Designing a minibinder against a fructose-specific PTS IIA component

The target, the fructose-specific IIA component of the phosphotransferase system from Liquorilactobacillus: MDPLLVRLNLNVSSREEVIEELAALYYEKGIVTNKQKYIAAVNQRESDGTTGIGDGIAIPHGKSSVVSKAAVAVASTANPIDWNALDDKPVKYIFLLAVPEKSDNTHLELLSELAGTLMDDDVREKLKKVTNVLDLEKIFESEVK

The starting design, a helical binder of 63 residues: MDRLWRLILRILIPIIKRALRRILREKGSAAEKRFARRQIFEIIKDIASDLSDEEIERILRNV

Modelled complex:
Amino acid sequence: MDPLLVRLNLNVSSREEVIEELAALYYEKGIVTNKQKYIAAVNQRESDGTTGIGDGIAIPHGKSSVVSKAAVAVASTANPIDWNALDDKPVKYIFLLAVPEKSDNTHLELLSELAGTLMDDDVREKLKKVTNVLDLEKIFESEVK
Amino acid sequence: MDRLWRLILRILIPIIKRALRRILREKGSAAEKRFARRQIFEIIKDIASDLSDEEIERILRNV
């Protein structure tokens, strides 16, 4: 099973609480082997520049040796969260990415898949029609099964 | 494993491009637009770390 985790309507009030909630889940699932080291990597990356990309979305991420496999955790929050986003608006949807430090031959596969994905007319047309953040949640749920 | 990275790239990059496109439409100054493009470039570089700078620029060219 792909390590895609979803937590909707989190009752949190800050970026730090969002990251703590999702990192704890990664630790429980064995995706990260040291929660505090992973959180430190995420915080260090955020200090280099916001991951709040606009449209109510943030993509915090941490690359660390404590990440045992790549993962994405998707969350929505009950209340908007300050994230210093590029459009100066709060965030409600968070994609926390766990990124392993070691690379191998998978980068060649990722490049091939990226080219294929960009050329996939069906997927590209569906994504072009996304007009609000709620559609993102539905897309992720249909892709994970 | 490879399926999750495929999902990440298939879903997130178009979402990122759409968000950047909105910022570029709303923005006033060229400096603000260049700052937004740089921040988005760095996010893509982090999550797709095997892509070269030229490949990321190609992904963002049509935004």

The site has a hydrophobic stretch, formed by the target's I53, I59, V72, F95, L97, L110 and F140, with charged residues such as R45, D55 and E113 around it. The binder's first helix lies along this stretch, while its second helix and the following loop meet the target's L86, H61 and H107. All structures and outcomes here are computed, and none has been tested by experiment.

Trial 1 swaps L to V at position 7, R to Y at position 10 and D to N at position 50. For predicted binding, this is neither a gain nor a loss relative to the running best, the starting design. The pose shifts. The binder's V7 trades the target's E143 for F140 and V144, Y10 moves from T117 to E113, and N50 leaves H107 to hydrogen-bond with T106. The new contacts may simply offset the old.

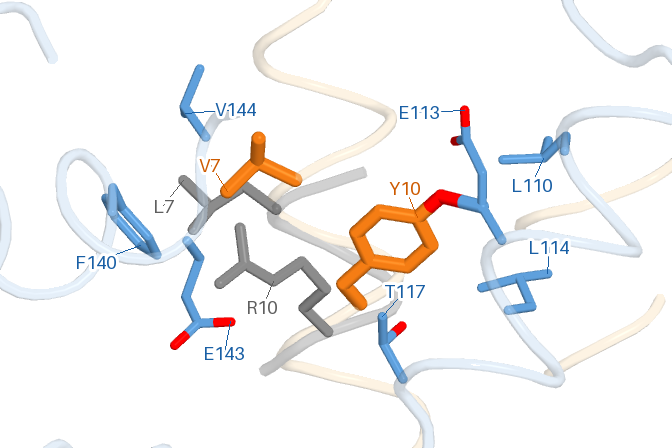
R to Y at position 10 and L to V at position 7 near the target's E113, F140 and V144, with old side chains gray, new ones orange and target residues blue. Each close-up shows one of several predicted models, with close polar atoms joined by dashes; the text counts only contacts that most of the models share.

Trial 2 gives the binder D to P at position 2, L to N at position 12 and I to M at position 23, and it is predicted to bind far worse. No reliable complex emerges. The binder's L12 normally sits against the target's F95, L97 and F140, so a polar amide in that greasy spot is the leading suspect.

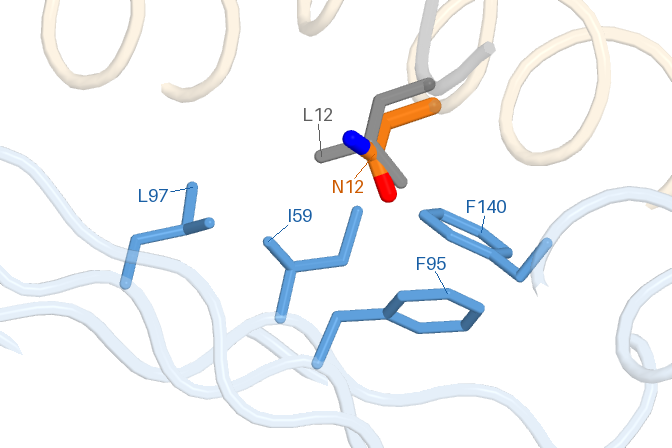
L to N at position 12, with the target's F95, L97 and F140.

In trial 3, L to V at position 4, I to K at position 8 and R to S at position 18 are expected to impair binding. The binder shifts, and its shorter V4 loses the target's P3. K8 still meets the target's V72, but brings a charge to a nonpolar neighbor, while S18 gives up arginine's hydrogen bond to the target's T131 backbone.

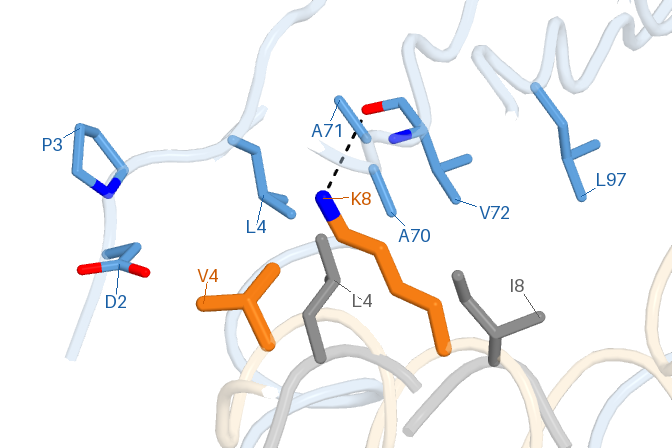
L to V at position 4 and I to K at position 8, with the target's P3 and V72.

Trial 4 makes the variant with Q to I at position 39, E to W at position 42 and I to W at position 43. Its predicted recognition of the target is far poorer than that of the running best, and its placement is uncertain. The binder's I43 fits against the target's T51 and H61, where a tryptophan may be too bulky.

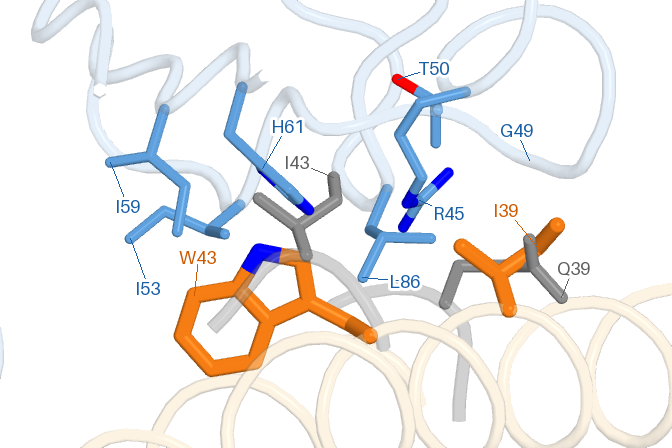
I to W at position 43 and Q to I at position 39, with the target's H61 and L86.

In trial 5, I to M at position 15, F to R at position 35 and L to E at position 51 are a predicted step backward. The binder's M15 exchanges the target's L136 for I57 and F95. However, R35 loses the target's L86 and E51 loses L111 and L114, suggesting that charged side chains are poor partners for these leucines.

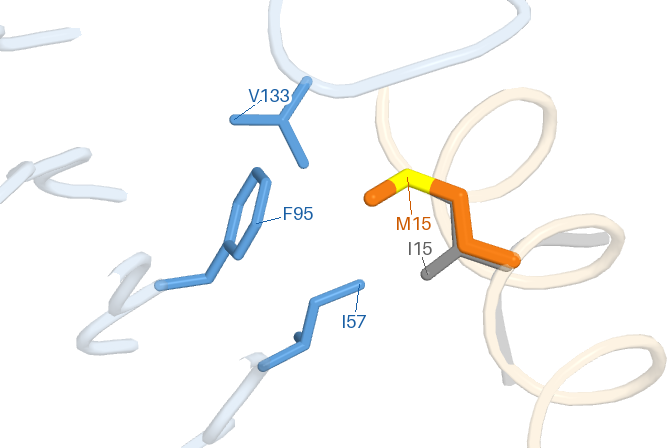
I to M at position 15, with the target's I57 and F95.

Given A to Q at position 19, R to F at position 22 and S to N at position 49 in trial 6, the binder is expected to bind much worse. The model cannot settle on a complex. Phenylalanine cannot keep the salt bridge from the binder's R22 to the target's D55, and glutamine may suit the target's I53 less well than alanine does.

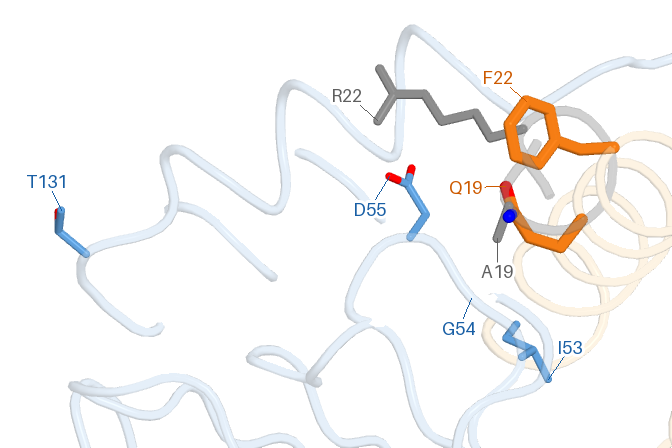
A to Q at position 19 and R to F at position 22, with the target's I53 and D55.

Trial 7 swaps W to M at position 5, R to K at position 6 and I to S at position 16, which severely impairs modelled binding. In a shifted pose, the binder's M5 loses the target's A70 and L110, K6 loses the E113 salt bridge, and S16 leaves I59 and only grazes I53. Any of these losses could account for the drop.

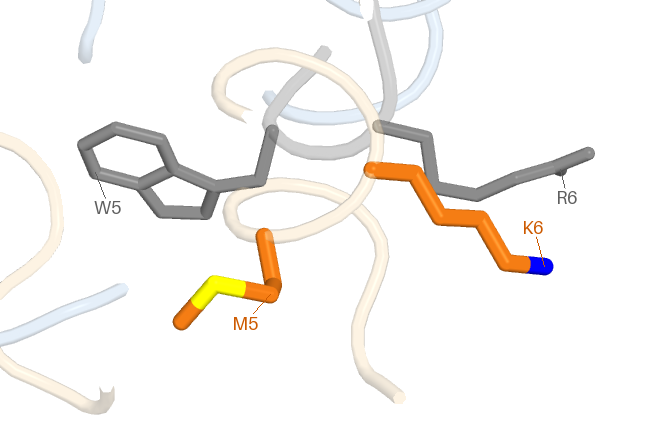
W to M at position 5 and R to K at position 6, with no target residue near enough to draw.

Trial 8 combines R to Y at position 18, A to F at position 19 and I to Y at position 40. Modelled recognition is far poorer than in the running best, with no dependable pose. The binder's A19 and I40 both rest on the target's I53, so aromatic rings at both positions may overcrowd it.

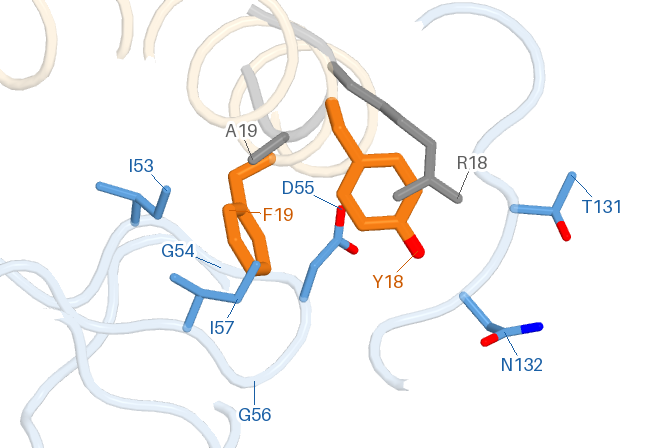
A to F at position 19 and R to Y at position 18, with the target's I53 and T131.

In trial 9, R to I at position 3, W to F at position 5 and L to I at position 9 bring no predicted gain or loss. Binder position 3 stays off the target. As the pose moves, the binder's F5 settles on the target's A70, A71 and V72, while I9 loses L110. A smaller aromatic ring seems able to stand in for tryptophan.

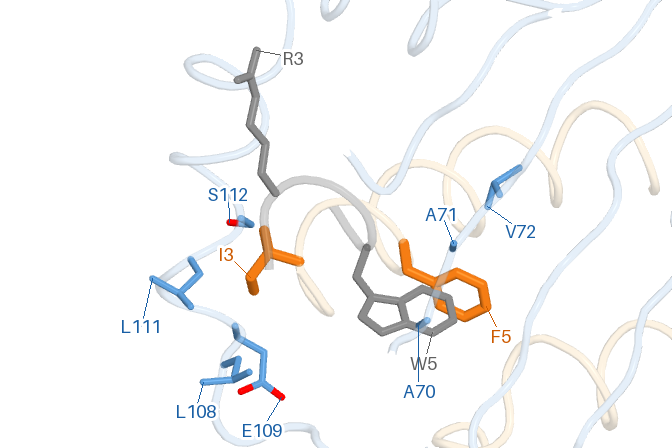
W to F at position 5 and R to I at position 3, with the target's A70, A71 and V72.

With D to S at position 2, A to S at position 19 and R to M at position 22 in trial 10, the binder is predicted to bind worse. Its S19 keeps the target's I53, and S2 hardly engages. The clearest change is that the uncharged M22 cannot form a salt bridge with the target's D55, a plausible cause.

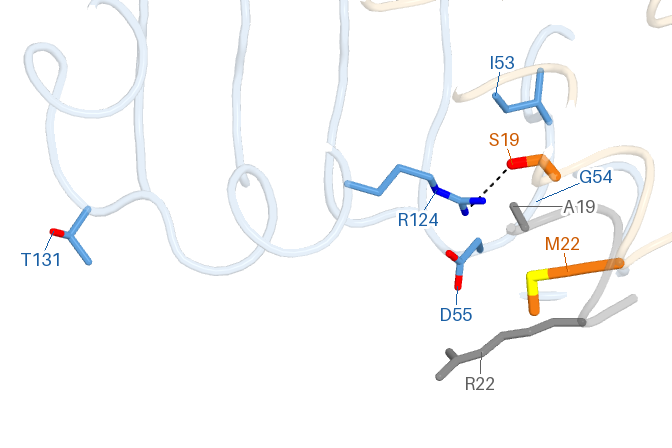
A to S at position 19 and R to M at position 22, with the target's I53 and D55.

Trial 11 introduces L to M at position 4, A to I at position 19 and L to K at position 51, and weakens computed binding. The pose changes, taking the binder's M4 off the target's P3. The binder's I19 spreads over the target's I53, G54 and D55, and R22 loses its packing on D55. K51, like the earlier glutamate, loses the target's L111 and L114, so neither charge seems to replace leucine.

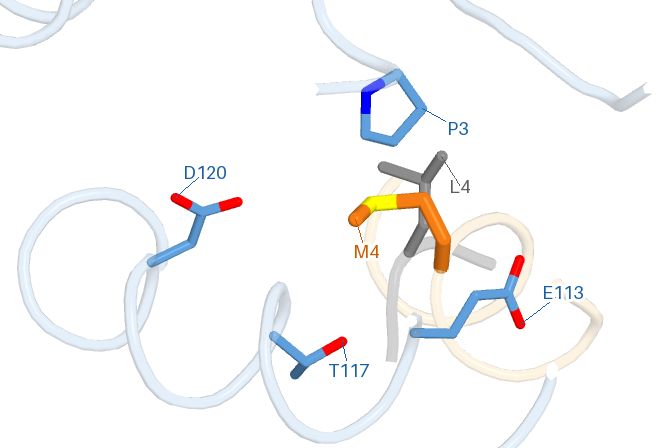
L to M at position 4, with the target's P3 and T117.

In trial 12, the variant with I to F at position 16, R to S at position 22 and D to T at position 50 is expected to recognize the target far less well. It has no trustworthy pose. Serine removes the charge facing the target's D55, and a rigid ring may fit poorly against the target's I59.

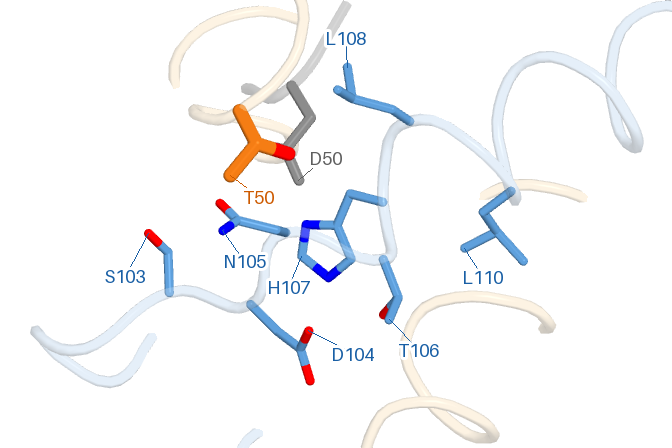
D to T at position 50, with the target's T106 and H107.

In trial 13, D to S at position 2, P to N at position 14 and R to K at position 22 are a predicted improvement over the running best. The pose shifts, and the binder's K22 keeps the salt bridge to the target's D55 while W5 gains V72. Neither S2 nor N14 holds a steady contact, although the old proline touched the target's L127. The contacts explain little, but removing a mid-helix proline may steady the helix. This variant becomes the running best.

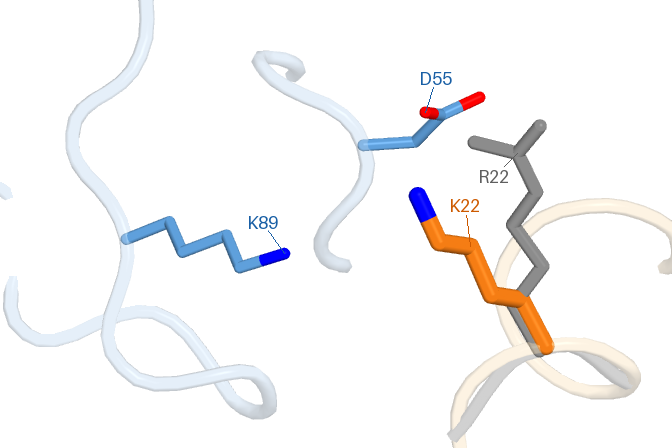
R to K at position 22, with the target's D55 and K89.

Trial 14 adds L to M at position 4 and L to M at position 7, and the binder is predicted to bind better. After another shift, its M4 keeps the target's P3 but not M119, and M7 moves from L127 and K128 to V144. Flexible methionines may help the helix settle, though M4 also appeared in the setback of trial 11. Both swaps carry forward.

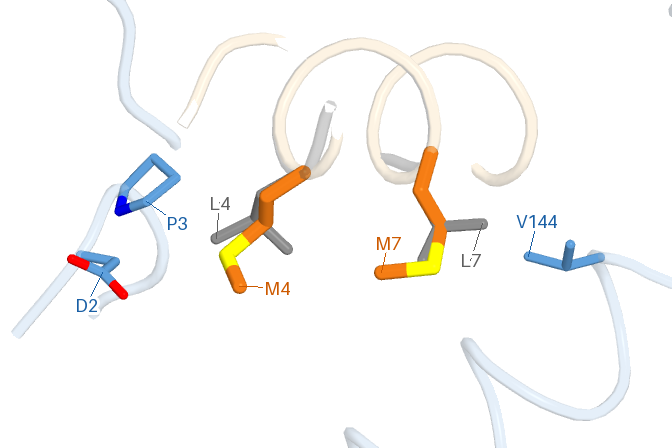
L to M at positions 4 and 7, with the target's P3 and V144.

In trial 15, N to Q at position 14, K to R at position 22 and I to K at position 47 are expected to damage binding badly. No convincing complex forms. The first swap is mild and the second restores the starting residue, so suspicion falls on the binder's K47, which puts a charge where isoleucine lay against the target's H61 and L97.

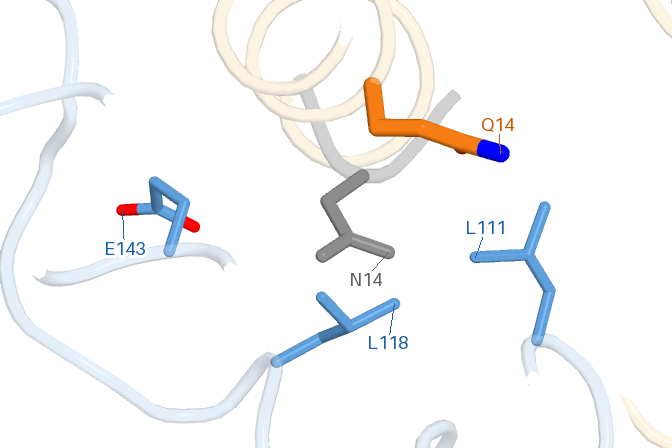
N to Q at position 14, with the target's L111 and L118.

Trial 16 swaps I to R at position 11, I to M at position 16 and S to Q at position 49, and predicted recognition improves over the running best. In the adjusted pose, the binder's R11 keeps the target's F140, and adds a salt bridge to D121 and a hydrogen bond to the I139 backbone. M16 retains the target's I53 and I59. The longer Q49 reaches the target's V99 and S103 and hydrogen-bonds to the P100 backbone, while the binder's R6 gains a salt bridge to the target's E109. No single swap can be credited, and all three are kept.

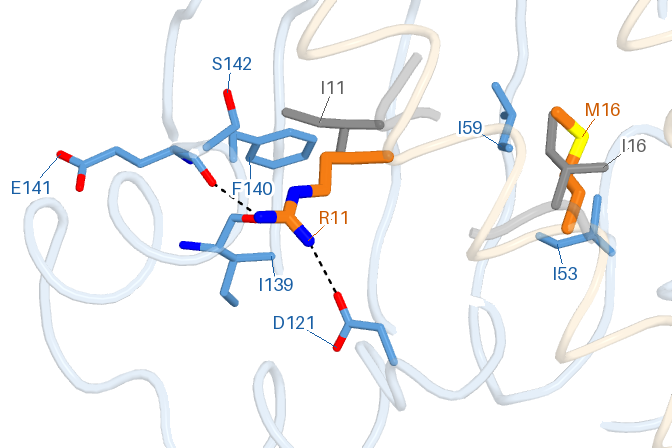
I to R at position 11 and I to M at position 16, with the target's D121, F140, I53 and I59.

In trial 17, R to L at position 3, R to V at position 11 and R to K at position 21 leave predicted binding level with the running best. Binder positions 3 and 21 lose only glancing contacts. V11 gives up the polar bonds but stays on the target's F140 and adds E143, so the D121 salt bridge appears dispensable.

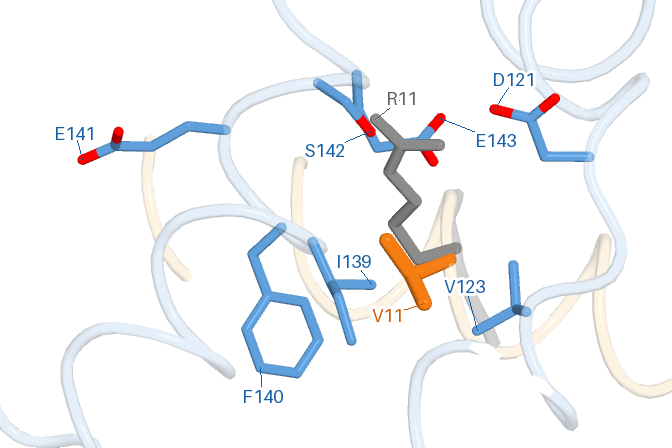
R to V at position 11, with the target's D121, F140 and E143.

Given R to V at position 11, A to I at position 19 and D to E at position 50 in trial 18, the binder is expected to bind no differently. Its V11 again holds the target's F140. E50 keeps the target's H107 but drops the hydrogen bonds to S103 and T106. I19 covers the target's I53, G54 and D55, so some added bulk seems tolerable there.

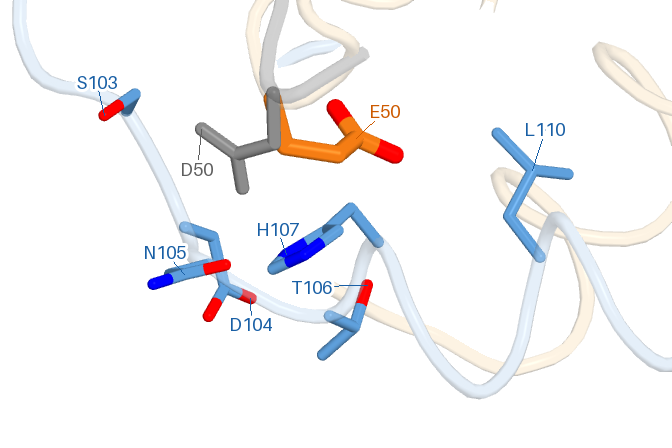
D to E at position 50, with the target's S103, T106 and H107.

The best design overall comes from trial 16 and carries the swaps of trials 13, 14 and 16. It has a confidently modelled interface and is predicted to bind far better than the start: MSRMWRMILRRLINIMKRALRKILREKGSAAEKRFARRQIFEIIKDIAQDLSDEEIERILRNV

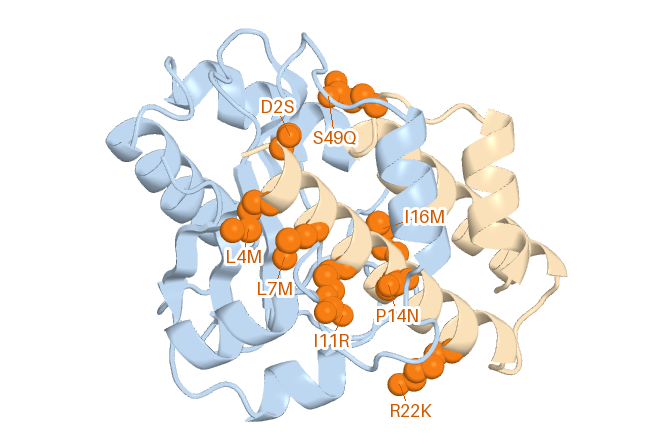
The whole final complex, with the target pale blue, the binder pale orange and side chains that differ from the start as orange spheres.

Because swaps came in groups, the lessons for individual positions are inferences. The predictions favor a hydrophobic face on the binder: an aromatic residue at position 5 near the target's A70, isoleucine at 8 on V72, leucine at 12 on F95, L97 and F140, and methionine or isoleucine at 16 on I59. They also favor nonpolar side chains at binder positions 35, 40, 43, 47 and 51, against the target's L86, I53, H61, L97 and the helix around L110.

At the edges, they favor lysine or arginine at binder position 22 facing the target's D55, and arginine at 6 facing E109 and E113. Methionines at binder positions 4 and 7, asparagine in place of proline at 14 and glutamine at 49 all accompany predicted gains, while position 11 accepts arginine or a branched nonpolar residue on the target's F140. The changes to avoid are charged or small polar residues on the hydrophobic face, aromatic bulk at binder positions 16, 19, 40 and 43, and loss of the positive charge at 22.